Editing a nanobody against a polymer-forming cytoskeletal protein, one question at a time

The target is a polymer-forming cytoskeletal protein from Sphingomonas, and the sequence shown may be only one domain of it. The binder is a nanobody, and residues are numbered sequentially along each chain.

Target sequence: MQVVRGNVEGPITLEADTVLRGNVMGDVTVRPGCRLELRGNVMGDVVLEGNATARIKGNLMGDVVQAR

Starting nanobody, the first reference: QVQLQESGGGLVAAGGSLRLSCAASGNIFRSLSFGWYRQAPGKERELVASIFTDGAAAYADSVKGRFTISRDNAKNTVYLAMASLKPEDTAVYYCAAVLFDGDIEVGGGLPRKYYWGQGTQVTVSS

Structure prediction before any mutation:
Amino acid sequence: MQVVRGNVEGPITLEADTVLRGNVMGDVTVRPGCRLELRGNVMGDVVLEGNATARIKGNLMGDVVQAR
Amino acid sequence: QVQLQESGGGLVAAGGSLRLSCAASGNIFRSLSFGWYRQAPGKERELVASIFTDGAAAYADSVKGRFTISRDNAKNTVYLAMASLKPEDTAVYYCAAVLFDGDIEVGGGLPRKYYWGQGTQVTVSS
């Protein structure tokens, strides 16, 4: 379990289960087998790869998009 | 069902200030998150500021420290205060809103419903 705080100035790829409490100024990609708990702000899309999942509790301006 | 109308654009000298307004119709204003987008000629539309249902705000790097987004739930209006304007800020500015359904677990795609305004022109002269 990782916790991301503060500002992320562009897209980020999550390679572990993550609680996101900060701001991401781009897309958030979630690798297969990982789970995102979004509590902060995302200005882009949440992109789920494979069997990745997300719990959206925070603020998302974009879509949740299923990738491969 | 929701209509957005921007106002407050115009011509301003570099270093100047403008305040844009986005008036929203309907009775679901408090359930909407809002973004200000801009599109310059020949460029893609970009999100420059967002404000969410709880009043939290986020900004693109290109406008941090110069732009402030706010919302007035009593007036169903979102504002973008723009200061220290640069010629590079010249664009049509659009207000957009997204209805968010609250806490949700997803394992696939979730297309969002967006509402858009018509846009207001901001021109910053050097």

Nothing here was measured in a laboratory: the structures are computed, and each edit's effect is called from how a structure prediction model scores the interface.

Suppose we make F100N/E105Q, both in CDR3. F100 lightly touches the target's G58, while E105 forms a salt bridge with the target's R35 and lies against its R55. Do we lose predicted affinity? Yes, predicted affinity falls, and the reference stays as it was. The model no longer places the interface with confidence, so no new contacts can be read. One likely factor is that glutamine has no charge and cannot keep the salt bridge to R35, but the two edits are not separated.

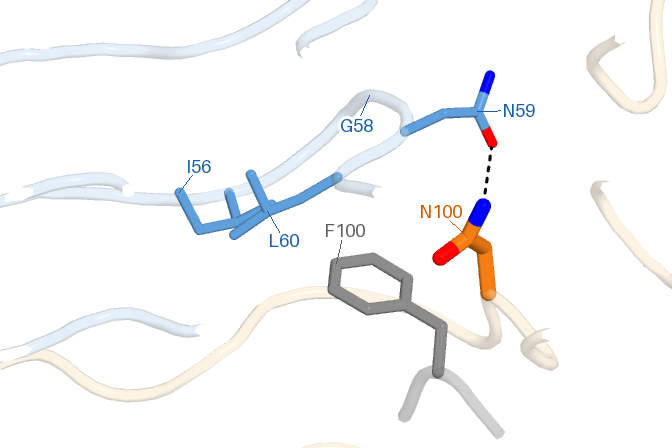
Close-up of F100N, with the old side chain in gray, the new one in orange and the target's residues, including G58 and N59, in blue. Here and below, any dashes link polar atoms that lie close in one sampled model; only those that persist from model to model count as bonds in the text.

Next comes Y59F/V98W/F100K/G108I. In the reference, Y59 in CDR2 grazes the target's M25 and M43. In CDR3, V98 sits near M61, F100 near G58, and G108 near L48, V64 and Q66. Would one anticipate this variant to bind the target less well than the reference? Yes, much weaker binding is predicted, and the reference is kept. Again the computed interface is too uncertain to read. Lysine puts a charge where a nonpolar ring had been, which may contribute, though any of the four edits could be responsible.

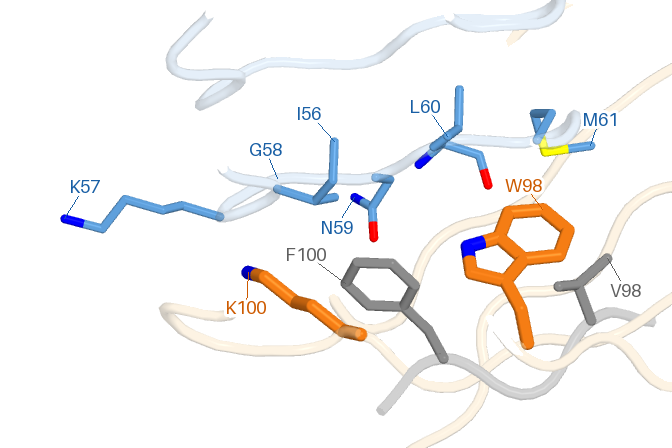
Close-up of F100K and V98W, with the target's G58 and M61 among the residues drawn.

Consider G35D/F100N/D103V/G107D. G35 in CDR1 is close to the target's M61, and F100 again touches G58. D103 forms a salt bridge with the target's R55 and lies along K57, while G107 skims L48, A52, T53 and Q66. Does this variant retain less predicted affinity than the reference? Yes, it is predicted to retain far less, so nothing is carried forward. No reliable set of new contacts emerges. Valine cannot replace aspartate's negative charge opposite R55, a plausible part of the loss, but four changes arrive together.

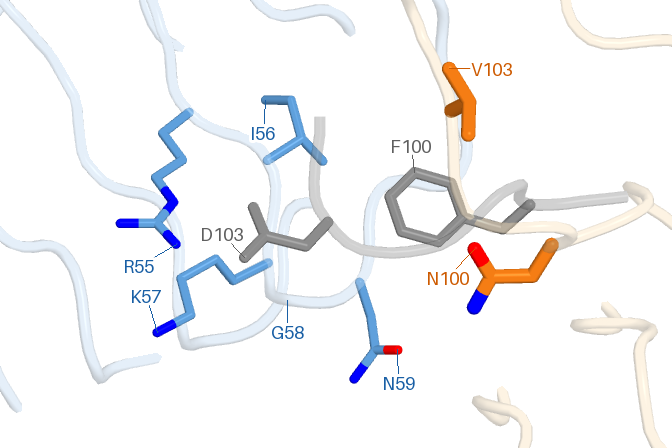
Close-up of D103V and F100N, the variant laid onto the earlier design's pose, with the target's R55, K57 and G58 among the residues drawn.

With F34W/P111K, the edits fall at F34 in CDR1, which lightly meets the target's M61, and at P111 in CDR3, which sits beside D63 and V64. Does the variant still hold onto the target as well as before? No, the prediction is that it holds on less well, and the reference is unchanged. The model offers no dependable interface, and the old contacts, both slight, do not explain the drop.

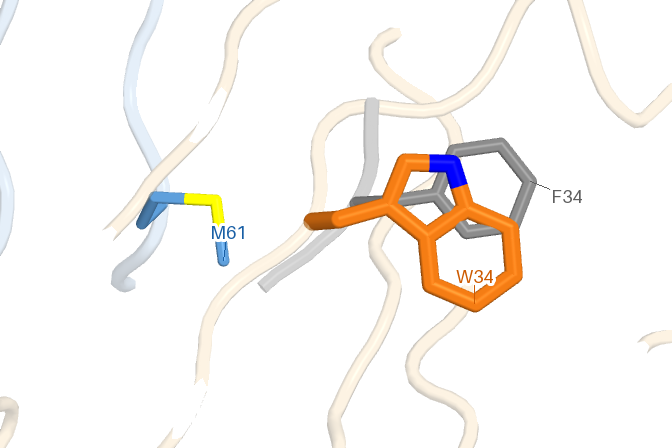
Close-up of F34W beside the target's M61.

Now take A57W/D103S/L110I/Y114L. A57 in CDR2 has no steady contact with the target. D103 pairs with R55 and rests on K57. L110 shares a backbone-to-backbone hydrogen bond with the target's V64 and covers its side chain, and Y114 hydrogen-bonds through its side chain to the backbone of M61 while lying against D63. If we make these four edits, do we lose predicted affinity? Yes, it is expected to fall, and the reference remains. The new interface cannot be trusted in detail. Serine has no charge to offer R55, which may matter, but the loss belongs to the group.

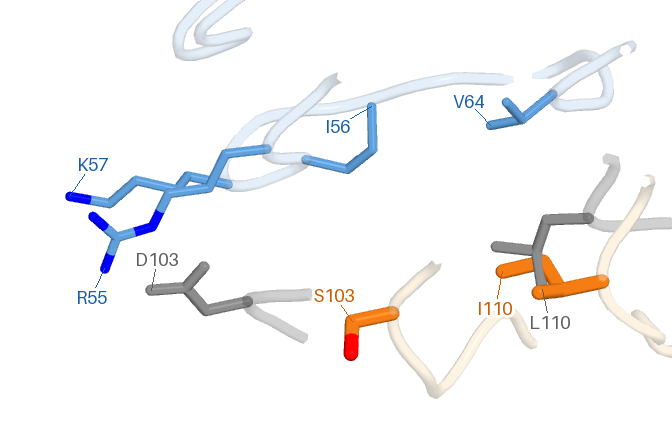
Close-up of D103S and L110I, the variant laid onto the earlier design's pose, with the target's R55, K57 and V64 among the residues drawn.

What of S50N/L110I? S50 in CDR2 rests against the target's M61, and L110 has the pairing with V64 just described. Would one anticipate this variant to bind less well than the reference? Yes, weaker binding is predicted, and the reference stands. The model gives no clear view of the altered contacts. Isoleucine is as nonpolar as leucine, so polarity cannot account for any effect at 110, and the reason stays open.

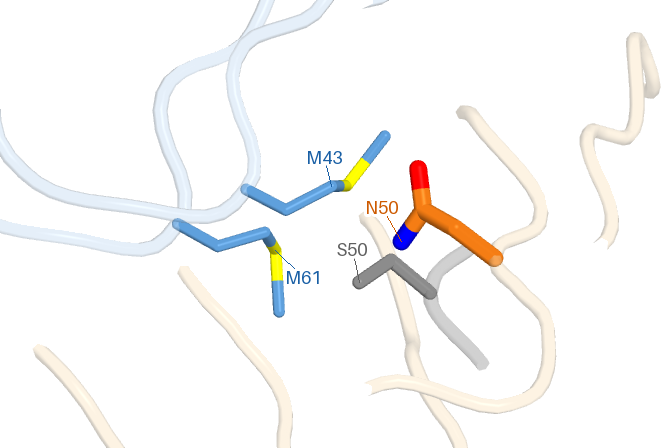
Close-up of S50N, with the target's M43 and M61.

Here is a single edit: F100Y, at the CDR3 residue that touches the target's G58. It keeps the aromatic ring and adds one hydroxyl group. Does the variant retain less predicted affinity than the reference? Yes, it is predicted to retain less, and F100 stays. The interface is again poorly defined, but with no other edit present the loss is this one's alone. The inference is that the added polar group is unwelcome at this spot.

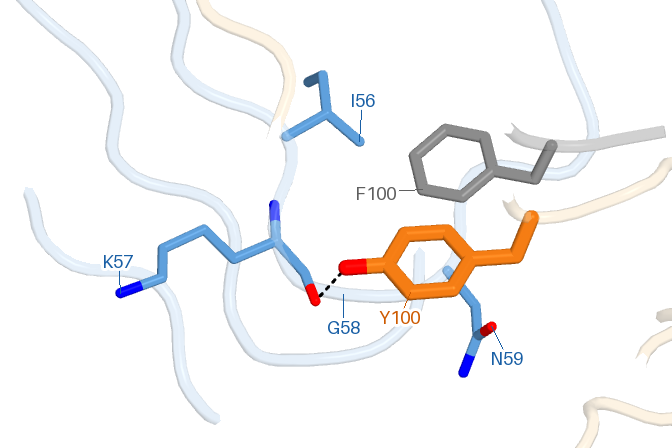
Close-up of F100Y, with the target's K57, G58 and N59 among the residues drawn.

Turn to G107T/P111K. G107 has no side chain and only skims the target's L48, A52, T53 and Q66, while P111 lies near D63 and V64. Does the variant still hold onto the target as well as before? Yes, and even better by prediction, so T107 and K111 both enter the reference. T107 now rests on the target's T53, while K111 remains only loosely near D63. Elsewhere, the binder's Y37 gains contact with M61, but S50 loses its own, V106 no longer covers A54, and Y114 gives up its bond to the backbone of M61. A likely reason is that threonine supplies a side chain where glycine had none, though the two edits share the credit.

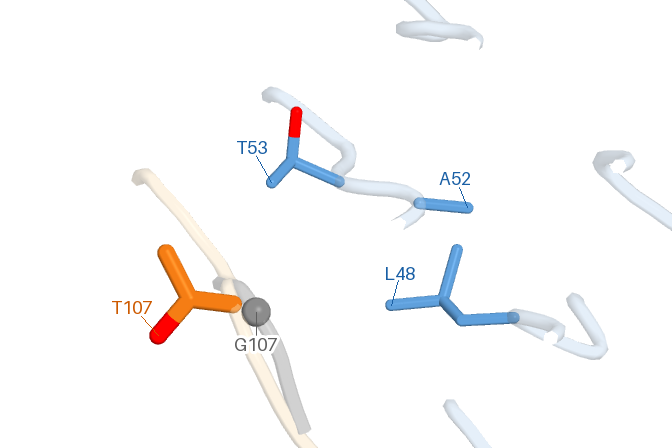
Close-up of G107T, with the target's L48, A52 and T53.

If we make I104L/L110A, do we lose predicted affinity? Each old residue shares a backbone-to-backbone hydrogen bond with the target and covers a side chain there: I104 at I56, L110 at V64. Yes, predicted affinity falls, and both edits are dropped. The two backbone bonds survive in the model, but neither new side chain covers its partner. Lost nonpolar contact is the probable reason, and the edits are not told apart.

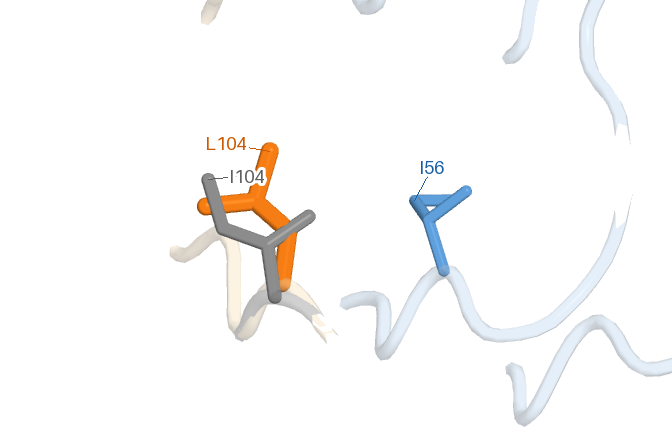
Close-up of I104L beside the target's I56.

In F52L/K111R, F52 is a CDR2 residue lying against the target's N41 and N59, and K111 is the recently added lysine near D63. Would one anticipate the variant to bind less well than the reference? Yes, weaker binding is predicted, and both old residues stay. The new contacts are not resolved. Leucine lacks phenylalanine's broad aromatic ring, which may leave N41 and N59 less well covered. Arginine keeps the positive charge at 111, so charge is not the obvious culprit there.

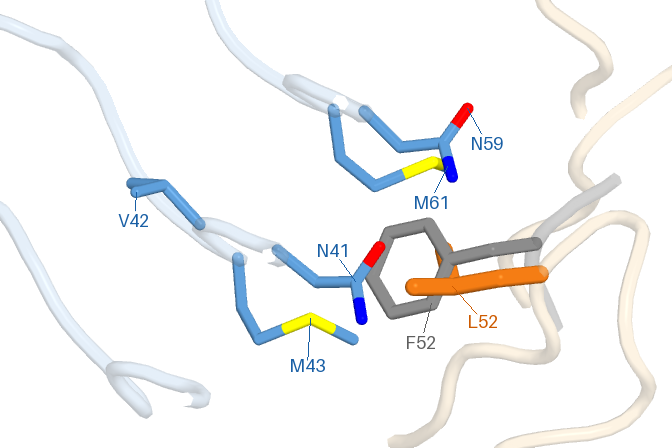
Close-up of F52L, with the target's N41 and N59 among the residues drawn.

Does the A96L variant retain less predicted affinity than the reference? A96, in CDR3, only just reaches the target's M61. No, it is predicted to retain about the same, and the edit is not carried forward. L96 reaches M61 no more firmly than alanine did. Around it, S50 and F52 gain contact with M61 and Y114 bonds to its backbone. Against that, Y37 leaves M61, I104 leaves the side chain of I56, and Y114 gives up its bond to the backbone of G62. These gains and losses may simply offset one another.

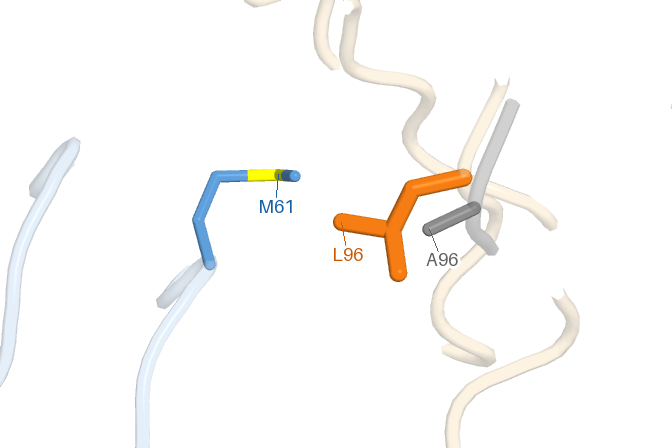
Close-up of A96L beside the target's M61.

Consider T53Y/Y114Q. The binder's T53, in CDR2, hydrogen-bonds to the target's N59. Y114 uses its side chain to hydrogen-bond to the backbone of G62, and also lies against that glycine. Does the variant still hold onto the target as well as before? No, it is predicted to hold on less well, and the reference is kept. Y53 merely nears K57, while Q114 bonds to the backbone of M61 and rests on that residue. K111 gains a salt bridge with D63, but K64 loses one with E9, I104 stops covering I56, and R112 leaves D63. The lost hydrogen bond to N59 may contribute, though the edits are not separated.

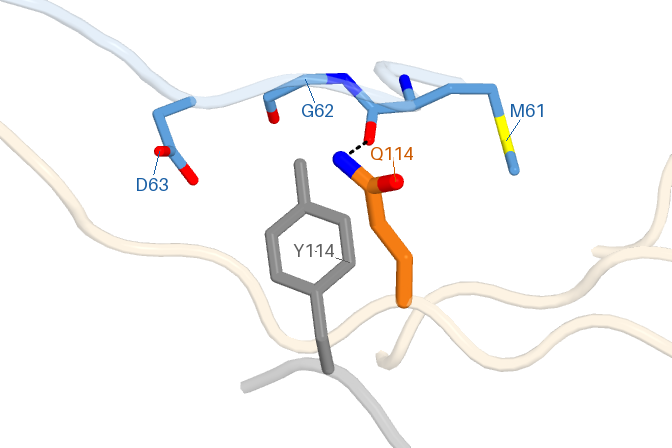
Close-up of Y114Q, with the target's M61, G62 and D63.

Now S33R/Y59H/G102Y/K111T. S33, in CDR1, hydrogen-bonds to the target's N59. Y59 grazes M25 and M43, G102 lies near I56, and K111 near D63. If we make these edits, do we lose predicted affinity? Yes, a large drop is predicted, and none is kept. No new contact can be read with confidence. Threonine removes the positive charge near D63, one possible factor among four.

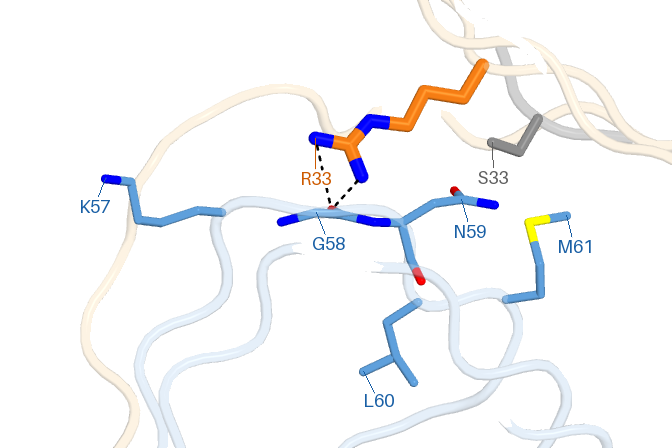
Close-up of S33R, with the target's K57 and N59 among the residues drawn.

Another set is F34D/G102E/L110R/K111S. F34 is near the target's M61, G102 near I56, and K111 near D63, while L110 pairs with V64 through the backbone and covers its side chain. Would one anticipate the variant to bind less well than the reference? Yes, much weaker binding is predicted, and the reference survives intact. The modelled interface is again unreliable. Charged arginine is a poor stand-in for leucine against nonpolar V64, a reasonable suspicion that this mixed set cannot prove.

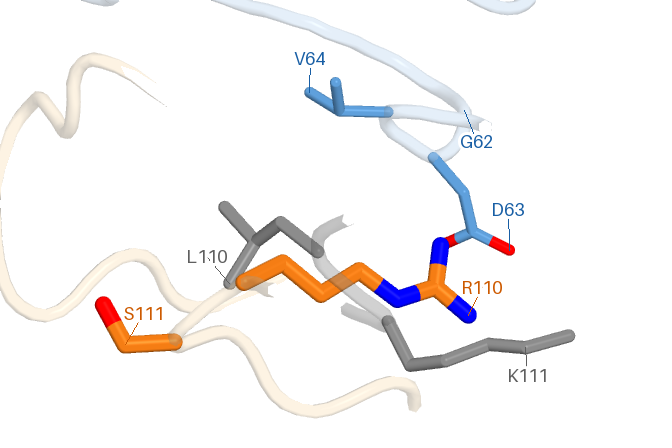
Close-up of L110R and K111S, the variant laid onto the earlier design's pose, with the target's G62, D63 and V64.

Does the S33N variant retain less predicted affinity than the reference? S33 holds the target's N59 by a hydrogen bond, and this is the only edit. No, it is predicted to hold more, so N33 joins the reference. N33 keeps the hydrogen bond and also lies against N59, which F100 now contacts too. Y114 shifts its hydrogen bond from the backbone of G62 to that of M61 and no longer rests on G62. The inference is that asparagine, larger than serine but still polar, covers N59 better.

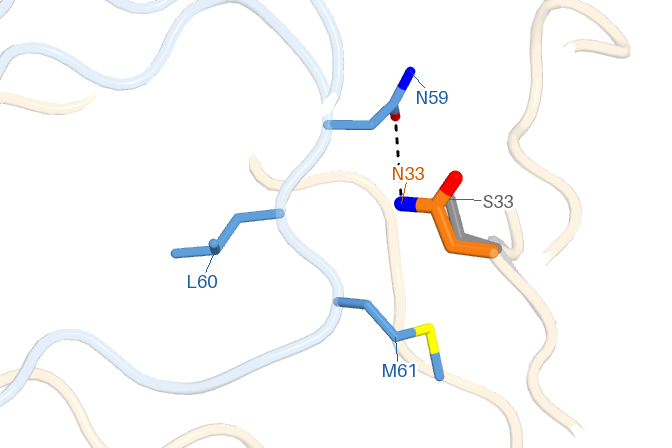
Close-up of S33N, with the target's N59, L60 and M61.

With R112Q/Y114R, the side chain of R112 hydrogen-bonds to the backbone of the target's L60 and G62 and lies against G62 and D63, while its own backbone bonds to D63. Y114's side chain bonds to the backbone of M61. Does the variant still hold onto the target as well as before? Yes, and better according to the prediction, so both edits are adopted. Q112 keeps all its hydrogen bonds but not the packing. R114 bonds to the backbone of M61 and G62, rests on G62, and forms a salt bridge with D63. D103 gains contact with R55, while I104 loses contact with I56. The new charge pair with D63 probably helps, although the edits were tried only together.

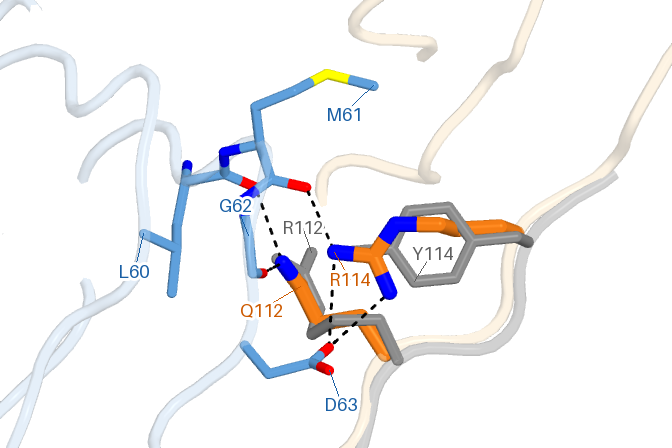
Close-up of R112Q and Y114R, with the target's L60, M61, G62 and D63.

Finally, A56V/E105L/G109T/K111R. A56, in CDR2, sits near the target's N23 and N41. E105 has its salt bridge with R35 and its contact with R55, G109 lies near V64 and Q66, and K111 near D63. If we make these edits, do we lose predicted affinity? No, we are predicted to gain it, and all four are carried forward. V56 rests on N23, T109's side chain hydrogen-bonds to the backbone of Q66, and R111 lies against D63. L105 still covers R55 but gives up the salt bridge. A58 also gains contact with M25, and I104 with I56. Larger side chains at 56 and 109 may add useful contact, but the credit belongs to the set.

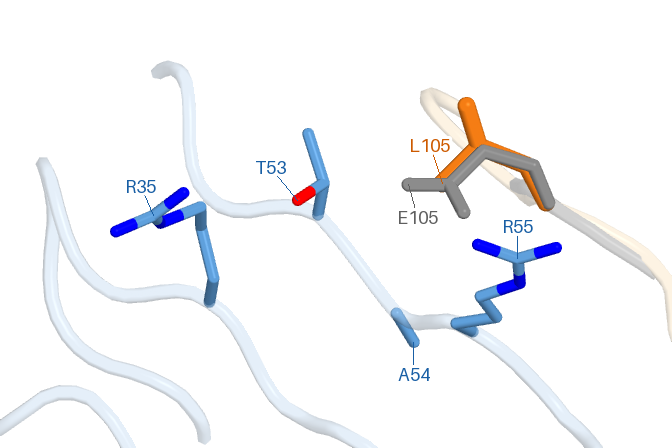
Close-up of E105L, with the target's R35, T53, A54 and R55.

This last variant is the best design overall, predicted to be far better than the starting nanobody. It carries S33N, A56V, E105L, G107T, G109T, P111R, R112Q and Y114R relative to the start.

Final nanobody: QVQLQESGGGLVAAGGSLRLSCAASGNIFRSLNFGWYRQAPGKERELVASIFTDGVAAYADSVKGRFTISRDNAKNTVYLAMASLKPEDTAVYYCAAVLFDGDILVTGTLRQKRYWGQGTQVTVSS

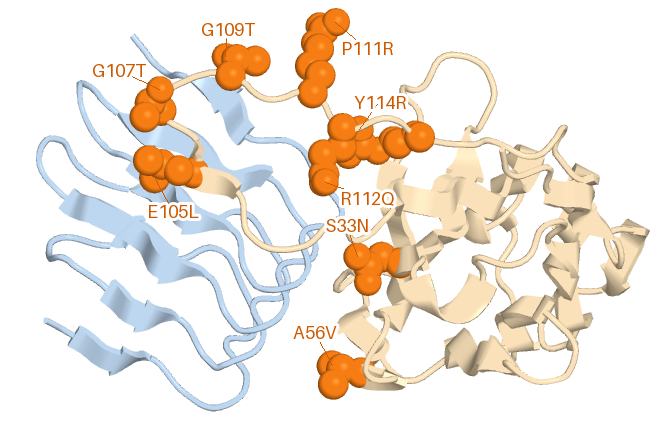
The whole final complex, with the target in pale blue, the binder in pale orange, and the side chains that differ from the start as orange spheres.

What, then, does this target want from a binder? Most of the interface is carried by CDR3, whose I104, V106 and L110 pair backbone to backbone with the target's I56, A54 and V64. The predictions favor nonpolar side chains at 104 and 110. Every replacement tried there came in a weaker variant, though never alone.

At 100, the predictions favor phenylalanine. Asparagine and lysine appeared only in weaker sets, and tyrosine was worse by itself. At 33, they favor a polar side chain of moderate size that can reach N59, and asparagine earned that credit alone. F52 and the binder's T53 also meet N59. Leucine at 52 is the likelier weakness in its pair, since the arginine that came with it at 111 later sat in an improved set.

Near D63, positive charge looks useful: lysine or arginine at 111 and arginine at 114 all feature in improved variants, while threonine and serine at 111 appeared only in much weaker ones. D103 is worth keeping opposite R55, because both uncharged replacements came in weaker sets. At 105, though, the salt bridge with R35 seems dispensable, since leucine was part of an improvement. Threonine at 107 and 109 and valine at 56 also came with gains, always in company.

The predictions advise against polar or charged groups in place of F100 or L110, against giving up the charge at 103, and against changing F34 or G102 without good reason, since each change there came in a weaker set. Small side chains that reach a little further, and charges set opposite the target's own, are what they favor.